A nanobody against a Flavobacteriales plasmid stabilization protein

The binder covered a strand near the N-terminus of its target, a plasmid stabilization protein from Flavobacteriales, together with neighbouring helical surfaces where acidic and hydrophobic side chains mingle. All structures and binding outcomes here were computed, not measured.

Target sequence: MGYKLQISEAADSDITHAIAYYEHIRKGLSIDFELCLEEGYADILRTPLGYQYRYEEVRVKFIRRFPFGIHYLVEGTDIYVLSVFHTSQNPKKWTNRLSSE

Starting nanobody: QVQLVESGGGSVQAGGSLRLSCAASGQAVSRIPVGWFRQAPGKEREGVAALKESLGIIYYADSVKGRFTVSLDNAKNTVYLQMNSLKPEDTALYYCAAVKSLPTRFRSPENYAYWGQGTQVTVSA

Here is the predicted structure of the unmutated complex.
């Protein structure tokens, strides 16, 4: 039975803000972010139970190159992406943009 | 070039169901992300549901989650939006759209390059 990955409205909003941030820094950087994010989704779909819990039943897959984690739940064959958050170890100057979602 | 034609709109009472179809030509719908949008009078166009079938990725807006289901039929090159438990708030012109490039955002209309003409859905109380 194949898994389906469902992106929540909150996670879609998280991604939108990250893309805007990287596009502002350098044109085209947001495309690199999107490629790494899509790679992260593919990794989750391949091994949905292979990544560690961080809290409750939420699992986190950290994407390549960018300081972001995909936070998700697995219920049966459904994968629910709850958020795409900047890592807590990166500059705190970022937090107001992420928290205002 | 991708052409998209919506059908299946109509009038229904609250609690009813409708199935919208988006027939595509020019590219296989299994190879490109396809999204459903809606626009009520005086409102901005909002993303409702989307499917990137090649990876098994789905998006639903919070307002429709659990009531709407997006799916596709490869043989007919058609994407469906099954709308159950319809509410008057779902009244809108519904559009099918296909992506321009590599989207990881599904609800933003700027990411979609190809659009259908729209099909009207009206839900009476």
């Amino acid at each position: 039975m194949g898994y389906k990955l469902q992106i929540s409205e909150a996670a879609d909003s998280d991604i939108t803000h990250a893309i805007a941030y990287y596009e502002h820094i350098r044109k085209g950087l947001s495309i690199d972010f999107e490629l790494c994010l899509e790679e992260g989704y593919a990794d989750i779909l391949r091994t949905p139970l292979g990544y560690q819990y961080r809290y409750e039943e939420v699992r986190v897959k950290f994407i390549r190159r960018f300081p972001f984690g995909i936070h998700y739940l697995v219920e049966g064959t459904d994968i629910y992406v709850l958020s795409v958050f900047h890592t807590s170890q990166n500059p705190k100057k970022w937090t107001n943009r992420l928290s205002s979602e | 070039q991708v052409q998209l034609v919506e059908s299946g709109g109509g009038s229904v009472q609250a609690g009813g169901s409708l199935r919208l179809s988006c027939a595509a030509s020019g590219q296989a719908v299994s190879r490109i992300p396809v999204g459903w949008f809606r626009q009520a009078p005086g409102k901005e166009r909002e993303g409702v549901a989307a499917l990137k079938e090649s990876l098994g990725i789905i998006y639903y807006a919070d307002s429709v989650k659990g009531r709407f289901t997006v799916s596709l039929d490869n043989a007919k090159n058609t994407v469906y939006l099954q709308m159950n438990s319809l509410k008057p708030e779902d009244t809108a012109l519904y559009y099918c759209a296909a992506v321009k490039s590599l989207p990881t955002r599904f609800r933003s209309p700027e990411n979609y390059a190809y659009w259908g003409q729209g099909t009207q859905v009206t839900v009476s109380a």

Numbering is sequential along each chain and follows no antibody scheme. The nanobody's CDR2 loop lay along the target strand, with backbone hydrogen bonds to L5 and I7. Its CDR3 loop reached the target's helices, around E9 to I19 and E34 to L37. Every change below was in the nanobody, and each mutant was compared with the parent, meaning the best design up to that point.

1. With L55→S, predicted binding to the target rose. In CDR2, the leucine had rested against target E38, whereas the serine only grazed target L45. Binder I57 also lost its contact with target L5. Fewer contacts do not explain a gain, though removing a greasy side chain from beside a carboxylate may have helped. This mutant became the parent.

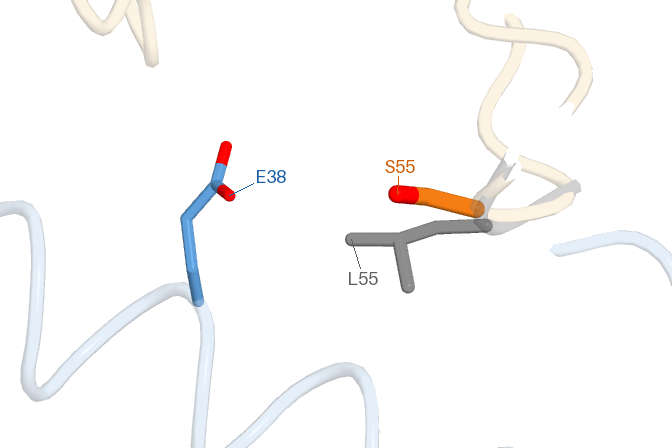
L55→S near target E38, with the old side chain gray, the new one orange and target residues blue, as in all the close-ups. The close-ups each come from a single predicted structure, whose polar contacts are dashed; some don't hold up in repeat predictions, and the text doesn't count them.

2. The K52→R/R105→Y/R107→Y mutant seemed, in the prediction, to bind far less strongly than the parent. It had no reliable docked structure. In the parent, CDR2's K52 had brushed target E38, while in CDR3, R105 lay on target T16 and I19 and R107 formed salt bridges with target E9 and D12. The tyrosines removed positive charge and added rigid rings, but no single change could be blamed.

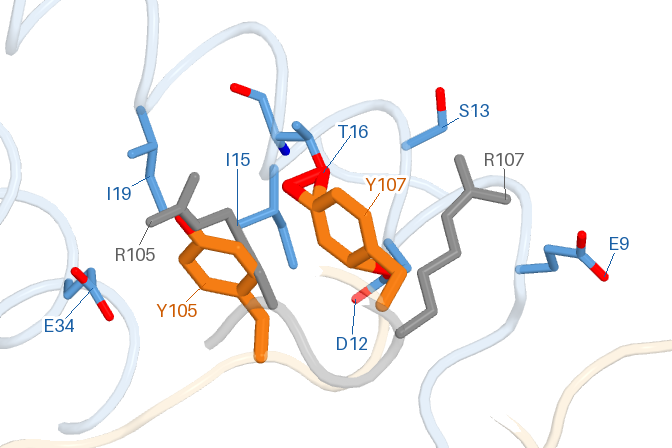
R105→Y/R107→Y with target residues including E9, D12, T16 and I19.

3. G56→S/I58→V was classed as enhancing predicted affinity. These CDR2 positions kept their backbone hydrogen bonds to the target strand, and the valine touched target Q6 as well as K4. Binder I57 regained target L5, although binder E53 came near the like-charged target E38 and binder R107 packed less against target D12. Valine favors strand geometry and serine is less flexible than glycine, so either might have steadied the pairing. Both were carried forward.

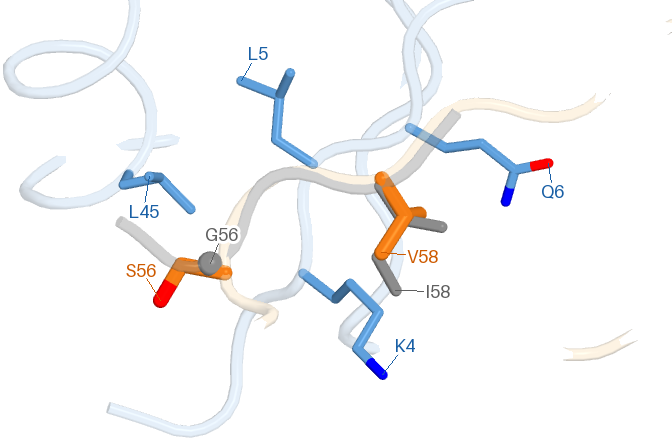
G56→S/I58→V beside target K4, L5, Q6 and L45.

4. After F106→N, modelled binding was sharply reduced, and the complex could not be placed with confidence. This CDR3 phenylalanine had packed against target I7 while its backbone hydrogen-bonded to target D12. Asparagine has the same backbone groups but a small polar side chain, which suggests that the ring's hydrophobic contact helped anchor the loop.

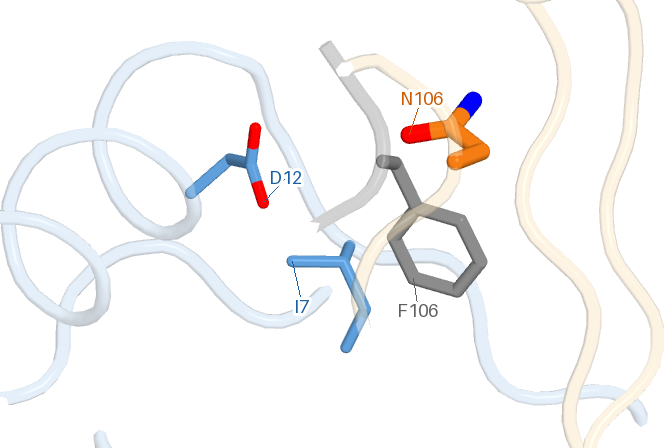
F106→N with target I7 and D12.

5. Carrying Y59→W, the predicted complex appeared much less stable than the parent's. The CDR2 tyrosine had spanned target S8, E9 and D12, where the strand runs into a helix. Tryptophan touched target I7 and E9 instead, and binder R107 lost its packing and salt bridge with E9. A new contact between binder S56 and target L45 did not compensate. The larger ring probably fitted this corner poorly.

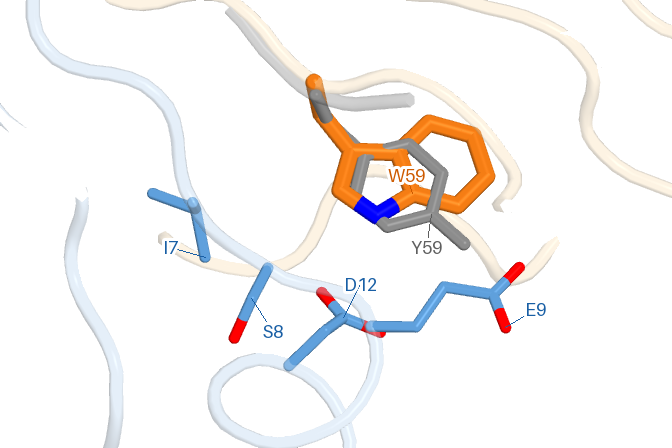
Y59→W among target I7, S8, E9 and D12.

6. Under I57→F/R105→T/F106→L, expected affinity fell steeply, leaving no dependable binding mode. In the parent, I57 had nestled among target L5, I7 and Y41, and F106 also touched I7. Binder R105 had lain along target T16 and I19 and reached a salt bridge with target E23. Reshaping the hydrophobic contacts or shortening the arginine could each have been costly. Their effects were not separable.

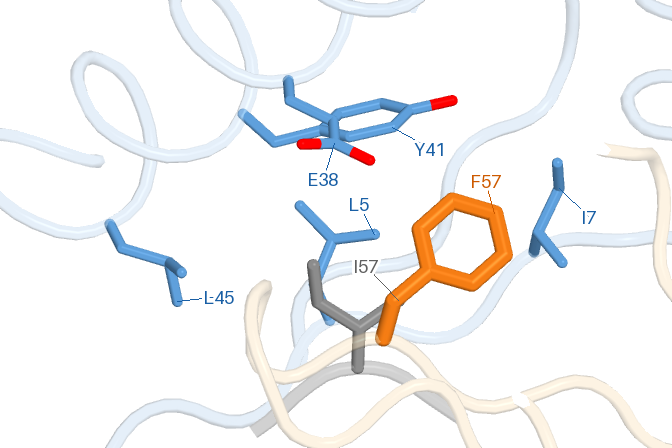
I57→F with target L5, I7, E38, Y41 and L45.

7. With I57→L/P103→E/T104→F, binding dropped in the model. Leucine kept target L5 and Y41 but lost I7. In CDR3, the proline had rested on target E34, and its replacement put a negative charge beside that glutamate. The phenylalanine kept the backbone hydrogen bond to E34 and added packing on target E38, while binder S56 reached target L45. Charge repulsion and the lost I7 contact were both plausible causes.

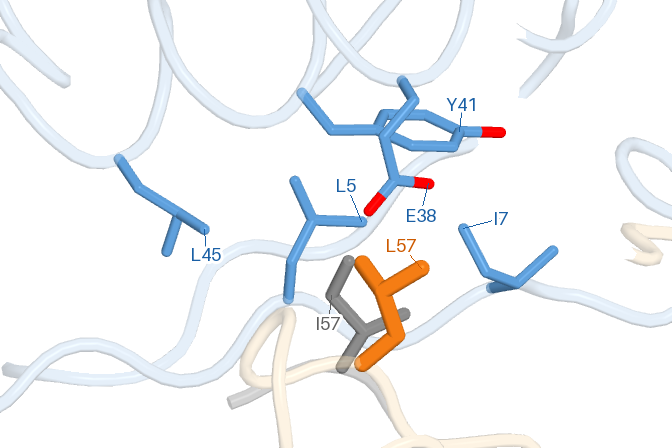
I57→L with target L5, I7, E38, Y41 and L45.

8. The V58→D/Y59→H/T104→N mutant was predicted to bind far less strongly than the parent, and its placement was uncertain. The valine had paired with the target strand and touched K4 and Q6, the tyrosine had covered target S8, E9 and D12, and the threonine's backbone had bonded to target E34. Aspartate generally suits strands poorly and histidine offers a smaller ring, but neither was tested alone.

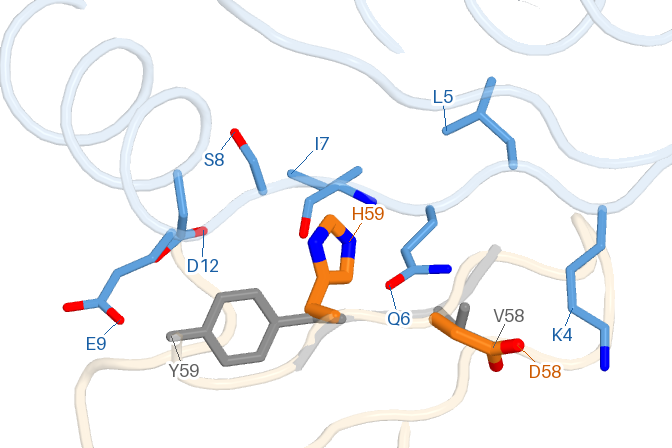
V58→D/Y59→H laid onto the parent's pose, beside target K4 through E9 and D12.

9. E53→R/S55→D/S56→W was classed as greatly reducing predicted affinity. No trustworthy complex emerged. In the parent's CDR2, E53 had sat near target E38, S55 had grazed target K4, and S56 had made a backbone hydrogen bond to target L5. Arginine near a glutamate and aspartate near a lysine look attractive on paper, so simple charge matching did not explain the result. The added bulk may have distorted the loop.

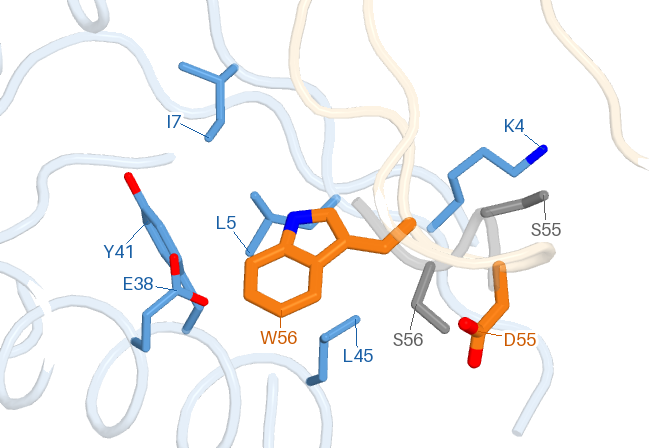
S55→D/S56→W laid onto the parent's pose, near target K4, L5, E38 and L45.

10. After R105→K/R107→Y, computed binding was much reduced. Lysine kept target T16 but lost I19 and the salt bridge to E23. Tyrosine rested on target D12, without the arginine's salt bridges to E9 and D12 or its backbone hydrogen bond to D12. Binder V58 lost target K4 and binder Y59 lost D12, although binder E53 gained a salt bridge to K4. The disturbance thus extended into CDR2, and either change could have caused it.

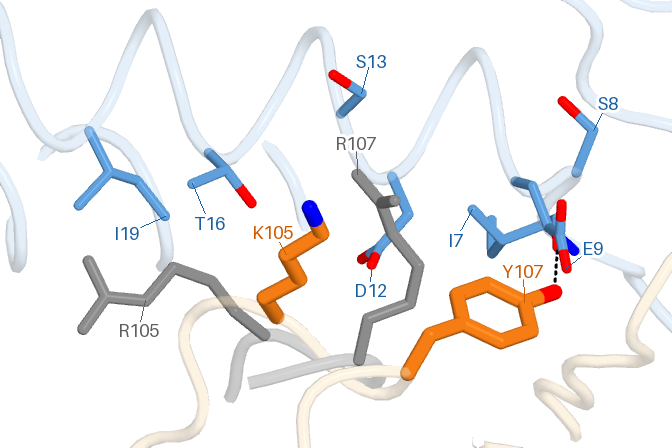
R105→K/R107→Y with target residues including E9, D12, T16 and I19.

11. Carrying P103→S/R107→A/A113→D, the predicted complex appeared far more stable than the parent's. In CDR3, serine only skimmed target E34 and E38, where proline had packed on E34. Alanine gave up the salt bridges to target E9 and D12 but kept the backbone hydrogen bond to D12. Position 113 had no lasting target contact before or after. Binder S56 gained target L45, and binder E53 no longer sat close to the like-charged target E38. The contacts did not readily explain so large a gain, and no change could take sole credit, but the arginine's salt bridges were evidently dispensable here. This mutant became the parent.

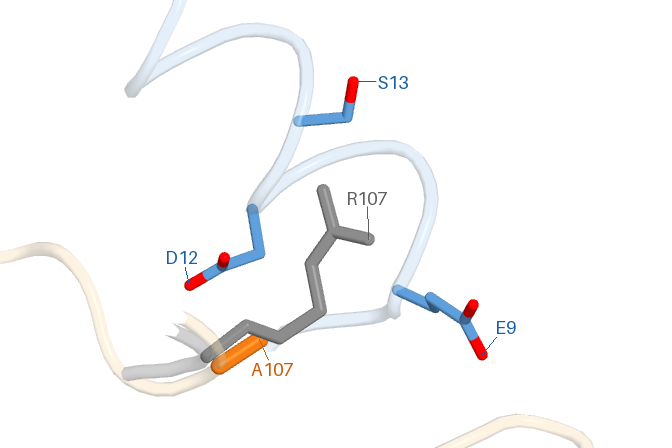
R107→A beside target E9, D12 and S13.

12. Under Y59→P, expected affinity went down sharply, and no convincing docked arrangement was found. The tyrosine had by now been touching target I7 as well as S8, E9 and D12. Proline removed the aromatic ring and constrained the backbone right beside the strand pairing. Together with the tryptophan result, this suggested a close requirement for tyrosine's shape.

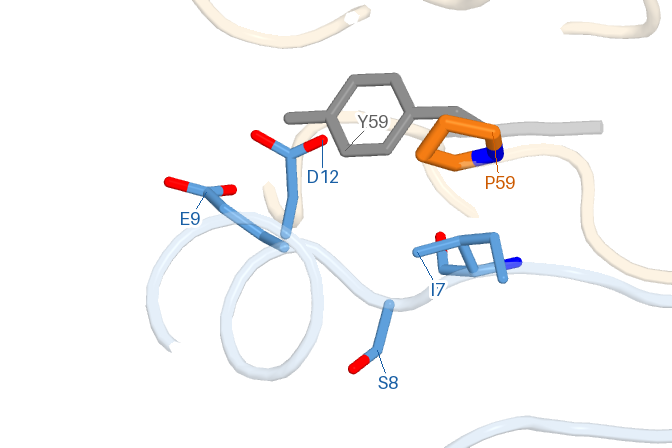
Y59→P laid onto the parent's pose, with target I7, S8, E9 and D12.

13. With L102→M, predicted binding held steady. At this CDR3 position, methionine lay against target E34, L35 and E38 just as leucine had. The helix surface apparently accepted either medium-sized hydrophobic side chain, and the parent kept its leucine.

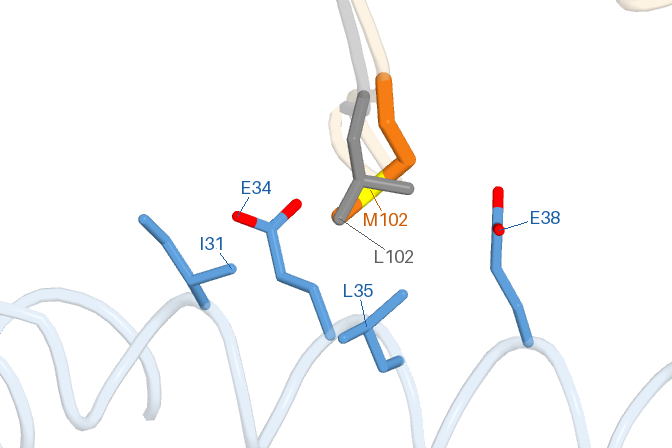
L102→M against target I31, E34, L35 and E38.

14. The I57→W mutant seemed to bind less strongly than the parent in the model. Tryptophan kept target Y41 and reached E38, but lost L5 and I7. Binder Y59 also lost target I7, and binder L102 lost target E38. The bulky ring probably could not settle where isoleucine had, between the target's strand and helix.

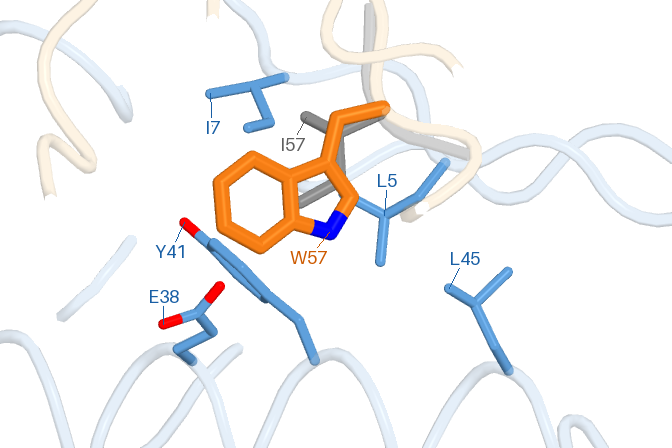
I57→W with target L5, I7, E38, Y41 and L45.

15. Y59→Q/T104→N/F106→L was classed as strongly reducing predicted affinity. Glutamine kept target I7 and D12 but lost S8 and E9. The threonine had hydrogen-bonded to target E34 and packed on E34, L37 and E38, whereas asparagine made no persistent contact. Leucine lost target I7 and the backbone bond to D12, which it now only brushed. Binder L102 lost target E34 too. Both loops loosened, so the blame could not be divided.

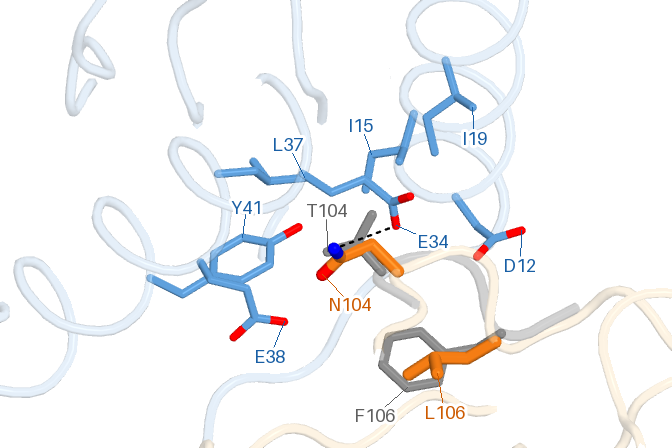
T104→N/F106→L with target residues including D12, E34, L37 and E38.

16. After K52→S/Y59→I/T104→P, modelled binding was far weaker, with no well-defined complex. Serine could not reproduce the lysine's salt bridge to target E38, and isoleucine lacked the ring that had covered target I7 to E9 and D12. Proline had neither the hydroxyl nor the backbone NH that threonine could offer target E34. Any of these losses might have mattered.

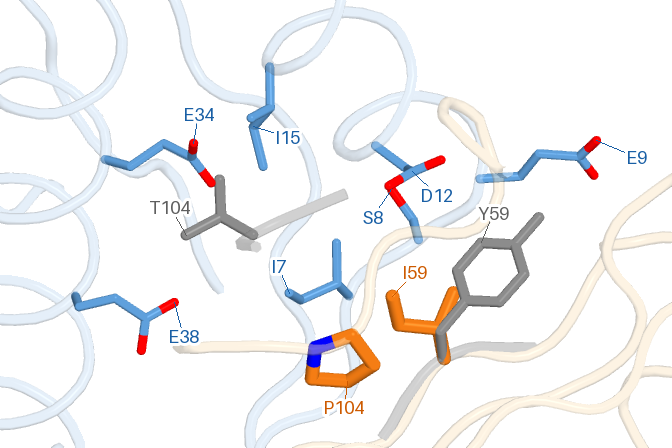
Y59→I/T104→P with target residues including I7, E9, D12, E34 and E38.

17. Carrying S108→T, the predicted complex appeared about as stable as the parent's. Both side chains made only glancing contact with target T16. At this edge of CDR3, the extra methyl group seemed to have little to act on, and it was not retained.

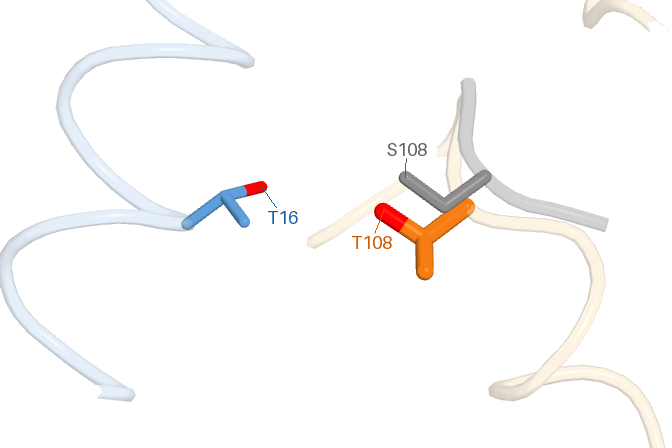
S108→T near target T16.

18. Under S56→Y/V58→L, expected affinity stayed about level. Tyrosine touched target L45 as serine had, and leucine kept target K4 and Q6. The backbone hydrogen bonds to target L5 and I7 survived, although binder I57 lost its packing on L5. Pairing through the backbone probably left these side chains some freedom, even for a large ring at 56. The parent was kept.

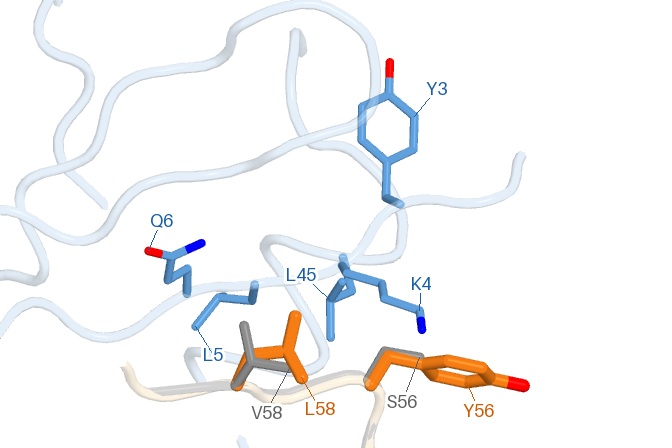
S56→Y/V58→L beside target Y3, K4, L5, Q6 and L45.

The best design overall was mutant 11, carrying L55→S/G56→S/I58→V/P103→S/R107→A/A113→D. It was predicted to bind far better than the starting nanobody, with a confidently modelled interface.

Final nanobody: QVQLVESGGGSVQAGGSLRLSCAASGQAVSRIPVGWFRQAPGKEREGVAALKESSSIVYYADSVKGRFTVSLDNAKNTVYLQMNSLKPEDTALYYCAAVKSLSTRFASPENYDYWGQGTQVTVSA

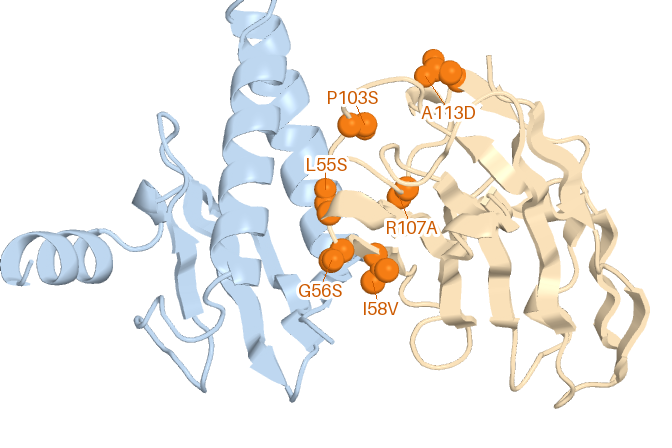
The whole final complex, with the target pale blue, the binder pale orange and side chains that differ from the start as orange spheres.

The predictions favored a binder that paired its backbone with target L5 and I7 through positions 56 and 58, with some latitude in those side chains. They were stricter about the packing around target I7. Single changes supported isoleucine at binder 57, against target L5, I7 and Y41, tyrosine at 59, across target I7 to E9 and D12, and phenylalanine at 106, on target I7.

On the helices, leucine or methionine served at binder 102. Threonine at 104, hydrogen-bonded to target E34, arginine at 105, along target T16 and I19, and lysine at 52, paired with target E38, looked worth keeping, although each was only changed alongside others. Small side chains sufficed at binder 55, 103 and 107, with the backbone of 107 bonded to target D12.

The predictions argued against tryptophan at binder 57 or 59, proline at 59 and asparagine at 106. Less certainly, they disfavored tyrosine at 107 and an acidic residue at 103 beside target E34. Despite the target's many acidic residues, they appeared to favor a close fit and intact backbone hydrogen bonds over keeping every salt bridge.